The target is bS20, a protein of the bacterial small ribosomal subunit, and its sequence is: MANIKSQKKRNKQNEANRLRNRVVRGSTRTAVAKARTAVVEKQENSEELVLKAIIALDKAAQKGIIHKNNAARKKSHLMKKLAASKQG

The binder is a nanobody of 123 residues, which starts as: EVQLVESGGGLVQPGGSLRLSCAASGFSANRYKIIGWVRRAPGKGEELVARLTPALRRTYYADSVKGRFTISADISKNTAYLQMNSLRVEDTAVYYCARKYYGDDADDSEIIWGQGTLVTVSS

The predicted pose of the binder on its target:
Amino acid sequence: MANIKSQKKRNKQNEANRLRNRVVRGSTRTAVAKARTAVVEKQENSEELVLKAIIALDKAAQKGIIHKNNAARKKSHLMKKLAASKQG
Amino acid sequence: EVQLVESGGGLVQPGGSLRLSCAASGFSANRYKIIGWVRRAPGKGEELVARLTPALRRTYYADSVKGRFTISADISKNTAYLQMNSLRVEDTAVYYCARKYYGDDADDSEIIWGQGTLVTVSS
Repeated sequence: MANIKSQKKRNKQNEANRLRNRVVRGSTRTAVAKARTAVVEKQENSEELVLKAIIALDKAAQKGIIHKNNAARKKSHLMKKLAASKQG
Repeated sequence: EVQLVESGGGLVQPGGSLRLSCAASGFSANRYKIIGWVRRAPGKGEELVARLTPALRRTYYADSVKGRFTISADISKNTAYLQMNSLRVEDTAVYYCARKYYGDDADDSEIIWGQGTLVTVSS
């Protein structure tokens, strides 16, 4: 028979995990959006912002918050855009 | 703790070549870094000469060295290089290698500097 105290602890853990995952998804989306904007606008810091977006995507994929294939596709897209935009 | 040790500096005539090396100790696997060479000439401030971002496979060169200098890295040896060709008297400076490491949180970064190696270009 399941322990009521153990179920309450697991439910609290699950809620905390959902909140943490939501924050990670949000911050990852923000990092990708900033990197994409920086590349399109040819900002001086576009290369560093793309690097930061790649870090965020890799960490989110490592945690299972984003599928690895999705992360890989977004990284490739950013790197291609960066290569095409720099120097014209 | 990571330490950077430069080597390869010295005296060379105008038009000559030198290859600088920057070996990093105790840390080899972190892809999330920016590698740079900075120089300081007598009486002048610091100039970023070259930068390499390995995860992006991208480089940057100052206009003053573009076409003459090449930055590279050997990941297995944890070593970065600066190949300096067609050297000019104006290239005389102390050359420092630097690395900027990014942790799990991309806003959490650290810059580590080497002690410098002197390059003198003189006839």

The site lies on the target's helices, where the hydrophobic L51 and I55 sit among the acidic E47, E48 and D58 and the basic K52 and K59. Numbering is sequential along each chain and follows no antibody scheme. Each reported effect rests on how a prediction model rates the interface, so structures and outcomes alike are computed, not measured. Every variant is made from, and compared with, the best design so far.

The first variant is Y32K/L56F/K100N. In CDR1, Y32 lies against target I55 and D58 and hydrogen-bonds to the latter; in CDR2, L56 touches target E47, V50 and L51; in CDR3, K100 forms a salt bridge with target E48. The calculation strongly disfavors the combination and cannot place the binder reliably. Lost polar bonds or the bulkier ring at position 56 could be responsible, but the changes cannot be separated.

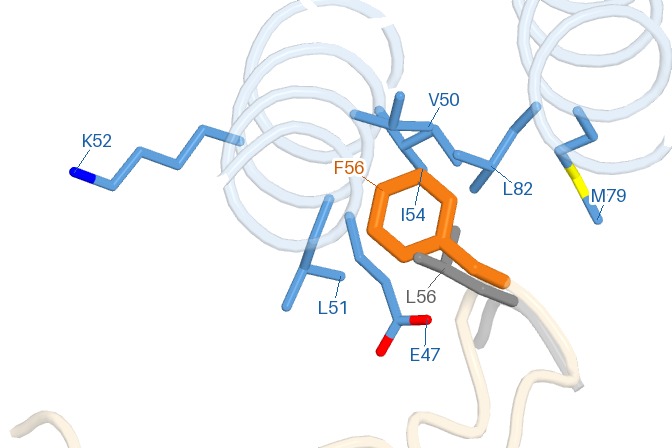
L56F laid onto the earlier pose, with the old side chain gray, the new one orange, and target residues including E47, V50 and L51 blue. Only one of the repeated predictions is pictured each time, with dashes for its possible hydrogen bonds; a bond that most other predictions lack is treated as absent in the text.

Y102N changes a CDR3 tyrosine that hydrogen-bonds to target E48 and rests on E48, L51 and I55. It is strongly disfavored, and no dependable complex emerges. Asparagine can still make hydrogen bonds, but is probably too short and polar to cover the hydrophobic patch.

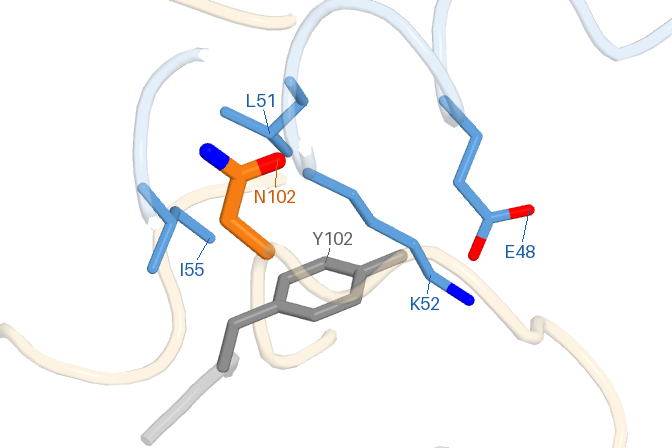
Y102N laid onto the earlier pose, beside target E48, L51, K52 and I55.

L56G/Y102L alters the leucine on target E47, V50 and L51 together with the tyrosine on target E48, L51 and I55. The pair is heavily disfavored and leaves the binder's position uncertain. Glycine has no side chain and leucine no hydroxyl, so both packing and hydrogen bonding may suffer.

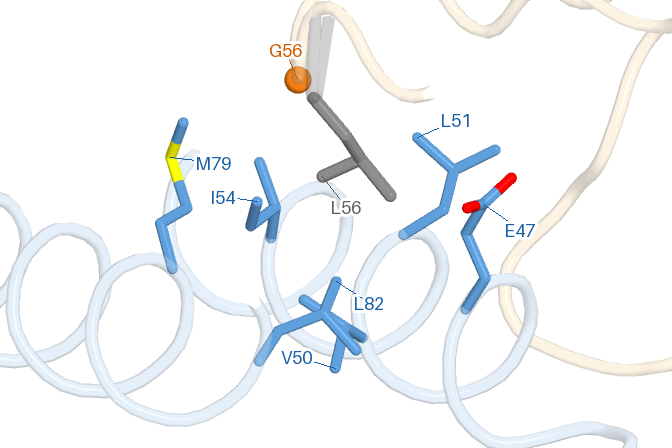
L56G laid onto the earlier pose, near target E47, V50 and L51.

T53F replaces a CDR2 threonine that only grazes target E47 and L51. The calculation favors it, and it is carried forward. The new ring lies against target E47, while binder I34 gains contact with target E48 and binder L56 trades target V50 for M79. Binder R51 loses its salt bridge to target E47, and binder Y102 its packing against E48. The ring plausibly fills spare room at the interface, outweighing these losses.

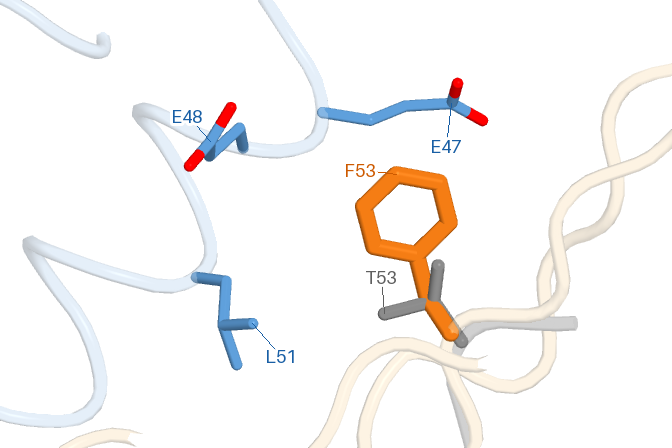
T53F with target E47, E48 and L51.

R31K exchanges a CDR1 arginine that is in marginal contact with target D58. The calculation is essentially indifferent, and the arginine stays. Lysine makes equally faint contact and keeps the charge, which may be why little changes.

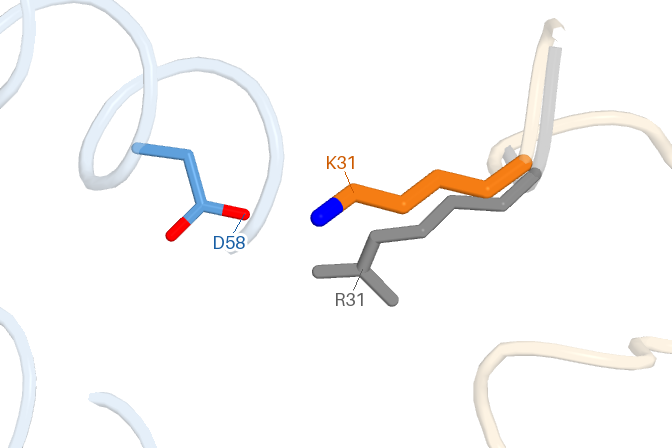
R31K beside target D58.

A29F enlarges a CDR1 residue that has no consistent contact with the target. The variant is disfavored by a wide margin and has no reliable placement. The contacts do not explain this result.

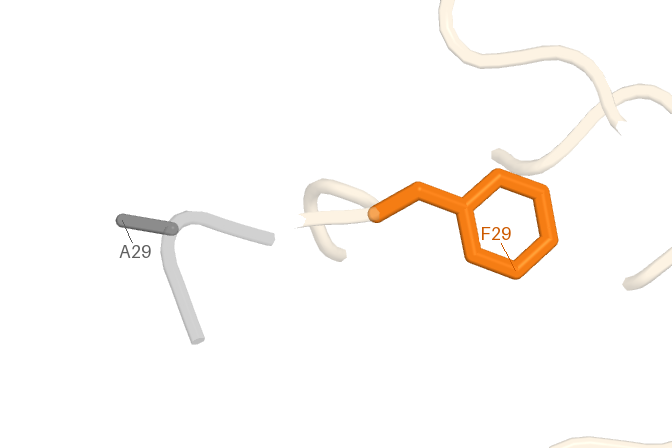
A29F laid onto the earlier pose, with no target residue near enough to draw.

K33S/A106P pairs a change at a CDR1 lysine lacking steady target contact with one at a CDR3 alanine that touches target K52 and I55. Favored by the calculation, it becomes the best design so far. S33 still makes no steady contact, whereas P106 keeps the alanine's partners and adds target A56. Proline may improve the fit and stiffen the loop, although the serine could contribute indirectly.

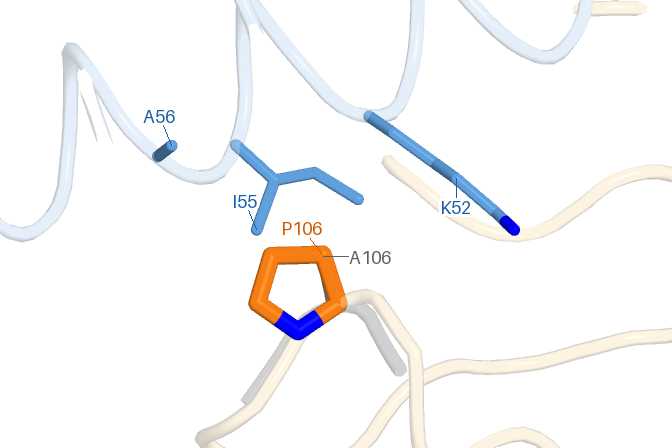
A106P with target K52, I55 and A56.

In N30D/R31K/S109E, neither N30 in CDR1 nor S109 in CDR3 has a steady partner, while R31 now forms a salt bridge with target D58 and sits near the like-charged target K75. The variant is neither favored nor disfavored and is set aside. D30 finds no partner, K31 only brushes D58, and binder P106 loses target A56. E109 pairs with target K52 but also approaches the acidic E48, so gains and losses may cancel.

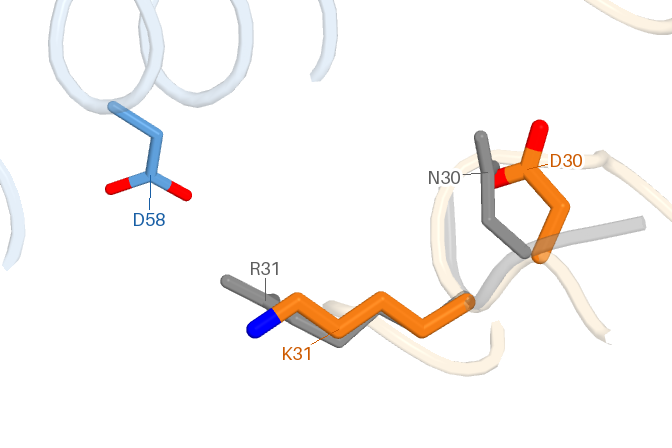
R31K and N30D with target D58.

Y32V/R58E/Y102W involves all three binder loops. Y32 covers target L51, I55 and D58; R58 in CDR2 touches target L82 and K86 and pairs with E47; Y102 covers target L51, K52 and I55 and hydrogen-bonds to E48. The calculation strongly disfavors the variant and finds no convincing complex. A glutamate facing E47 would be expected to repel it, though the loss of either tyrosine could matter as much.

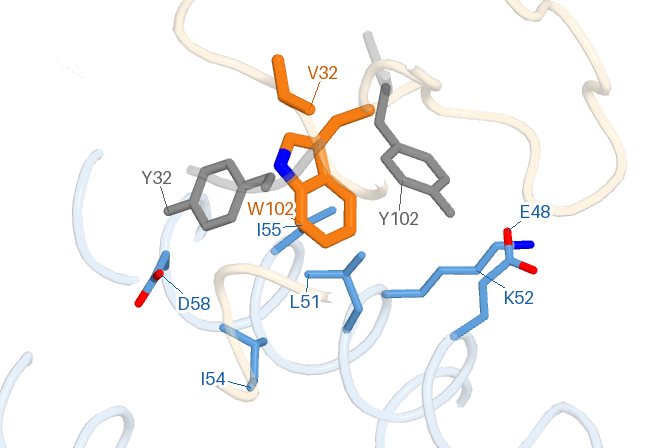
Y102W and Y32V laid onto the earlier pose, near target E48, L51, I55 and D58.

Y32L changes only the tyrosine that lies on target L51, I55 and D58 and hydrogen-bonds to D58. It is sharply disfavored. Leucine retains L51 and I55 but loses both the packing and the bond to D58. Elsewhere, binder Y102 regains packing against target E48, and binder R31 is no longer near target K75. Hydrophobic contact alone therefore seems insufficient at position 32, where tyrosine's reach and hydroxyl suit the acidic edge of the patch.

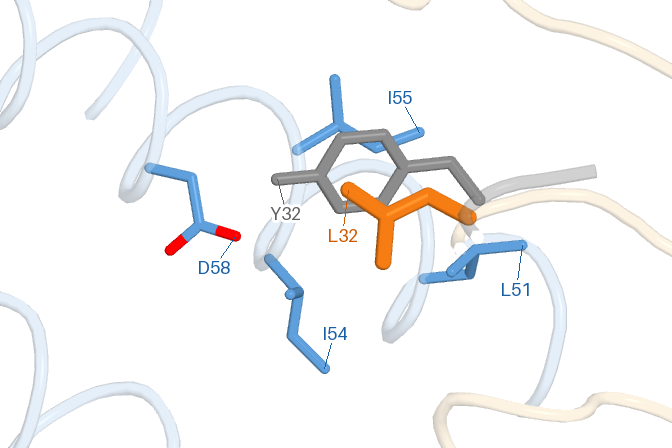
Y32L with target L51, I54, I55 and D58.

R51S/Y102H/P106N replaces a CDR2 arginine that now only skims target E47, the tyrosine spanning target E48, L51, K52 and I55, and the proline on target K52, I55 and A56. The set is heavily disfavored, with no trustworthy pose. More polar side chains at 102 and 106 may be a poor match for target I55, but no single change can be blamed.

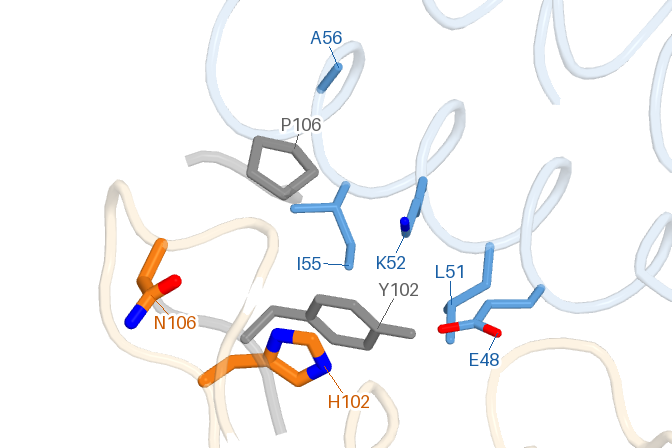
Y102H and P106N laid onto the earlier pose, beside target E48, L51, K52, I55 and A56.

R51H/A55I alters two CDR2 residues in faint contact with target E47 and L51, respectively. The calculation disfavors the pair. H51 stays marginal, and the new isoleucine only grazes target L51, I54 and M79. Binder Y102 gains packing against target E48, but binder L56 loses target M79, suggesting that the added bulk disturbs its neighbor without making firm contact itself.

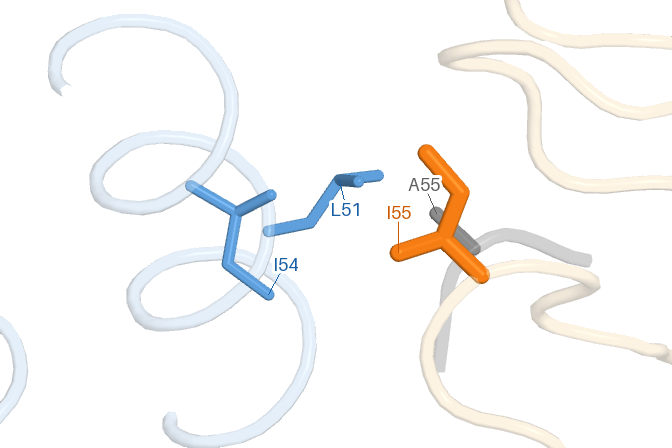
A55I with target L51 and I54.

In I34M/L56I, the original I34 of CDR1 rests on target E48 and L51, and L56 on target E47, L51 and M79. The variant is disfavored by a large margin. M34 has no steady contact, I56 keeps only E47, and binder P106 loses target I55 and A56, although binder R51 regains its salt bridge and Y102 its packing against E48. Since both replacements are hydrophobic, the likely problem is shape.

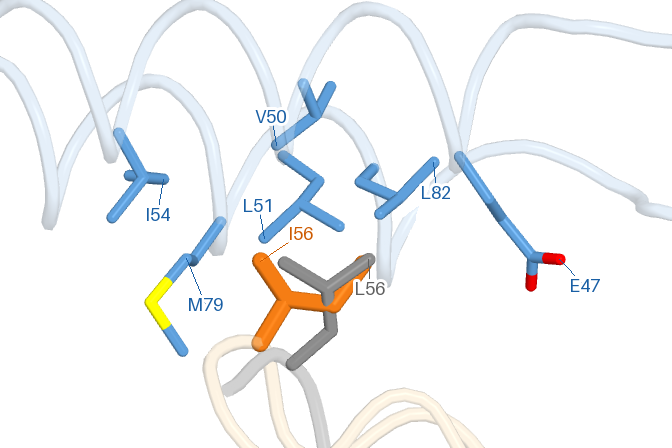
L56I among target residues including E47, L51 and M79.

A29F/P54I/Y101G changes one residue in each binder loop, none in steady contact with the target. The calculation favors it, and all three changes are kept. The new residues make no steady contact either, but binder R51 recovers its salt bridge to target E47, binder R31 is clear of target K75, and binder P106 loses target A56. Altered loop shape is a possible cause. A29F was strongly disfavored alone in an earlier design, so its effect appears to depend on the surrounding sequence.

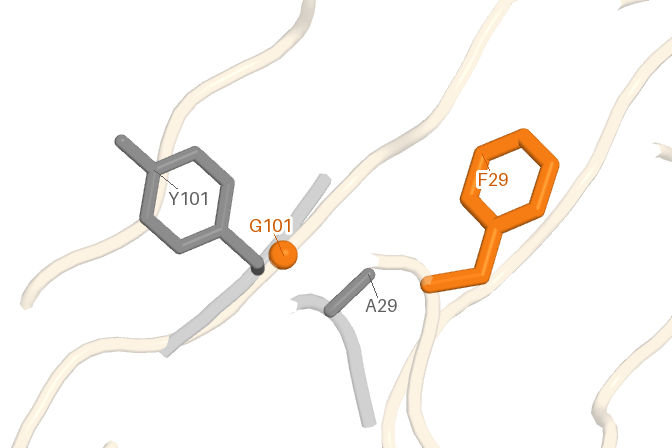
A29F and Y101G, with no target residue near enough to draw.

R31K/F53R/L56I replaces the arginine paired with target D58, the ring on target E47 and E48, and the leucine on target E47 and M79. The combination is strongly disfavored. K31 keeps the salt bridge but approaches target K75, and I56 keeps the leucine's partners and adds target L82. R53 gives up E48 and pairs with E47, while binder R51 loses that pairing. The new salt bridge may thus merely displace an old one at the cost of the ring, though the other changes could share the blame.

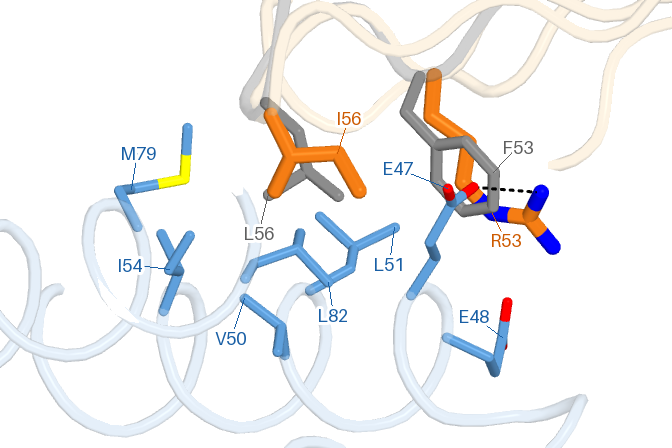
L56I and F53R among target residues including E47, E48, M79 and L82.

K100A truncates the CDR3 lysine that lies against target E48 and forms a salt bridge with it. The calculation heavily disfavors the change and no longer settles on a pose. As nothing else is altered, the lysine's charge and reach probably help anchor the loop.

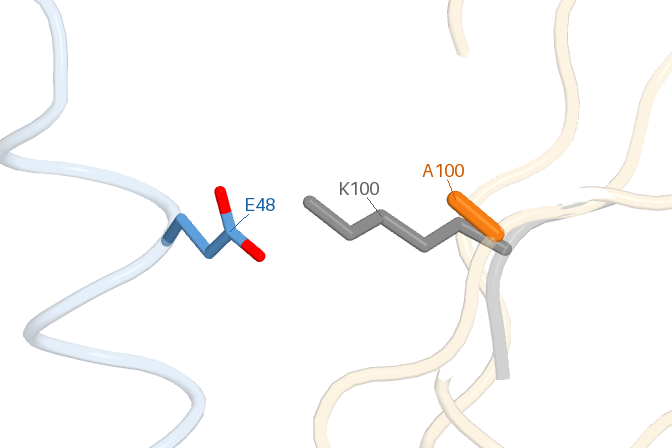
K100A laid onto the earlier pose, beside target E48.

The best design overall carries A29F/K33S/T53F/P54I/Y101G/A106P. It is strongly favored over the starting design, and its interface is predicted with confidence. Its sequence is: EVQLVESGGGLVQPGGSLRLSCAASGFSFNRYSIIGWVRRAPGKGEELVARLFIALRRTYYADSVKGRFTISADISKNTAYLQMNSLRVEDTAVYYCARKGYGDDPDDSEIIWGQGTLVTVSS

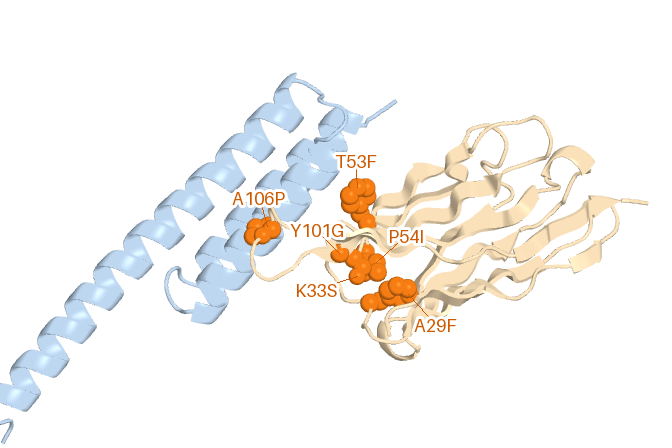
The whole final complex, with the target pale blue, the binder pale orange, and side chains that differ from the start as orange spheres.

Against this target, the predictions favor a binder that covers target L51 and I55 and answers the charges around them. Single changes give the clearest support to binder Y32 and Y102, whose rings cover the patch while they hydrogen-bond to target D58 and E48, to a lysine at 100 paired with E48, and to a phenylalanine at 53 against target E47. Binder I34, L56 and P106 complete the packing, though they are changed only in combinations. Around the rim, the final model pairs binder R51 and R58 with target E47, binder R31 with target D58, and binder D104 and D107 with target K59 and K52, respectively.

The predictions argue against shortening either tyrosine or removing the charge at 100, and every variant that replaces binder L56 is strongly disfavored, always alongside other changes. An added salt bridge brings no evident gain in the variants where it also approaches a like charge or takes over an existing pair. Loop positions without target contact cannot be assumed neutral, and are best judged in the sequence that will carry them.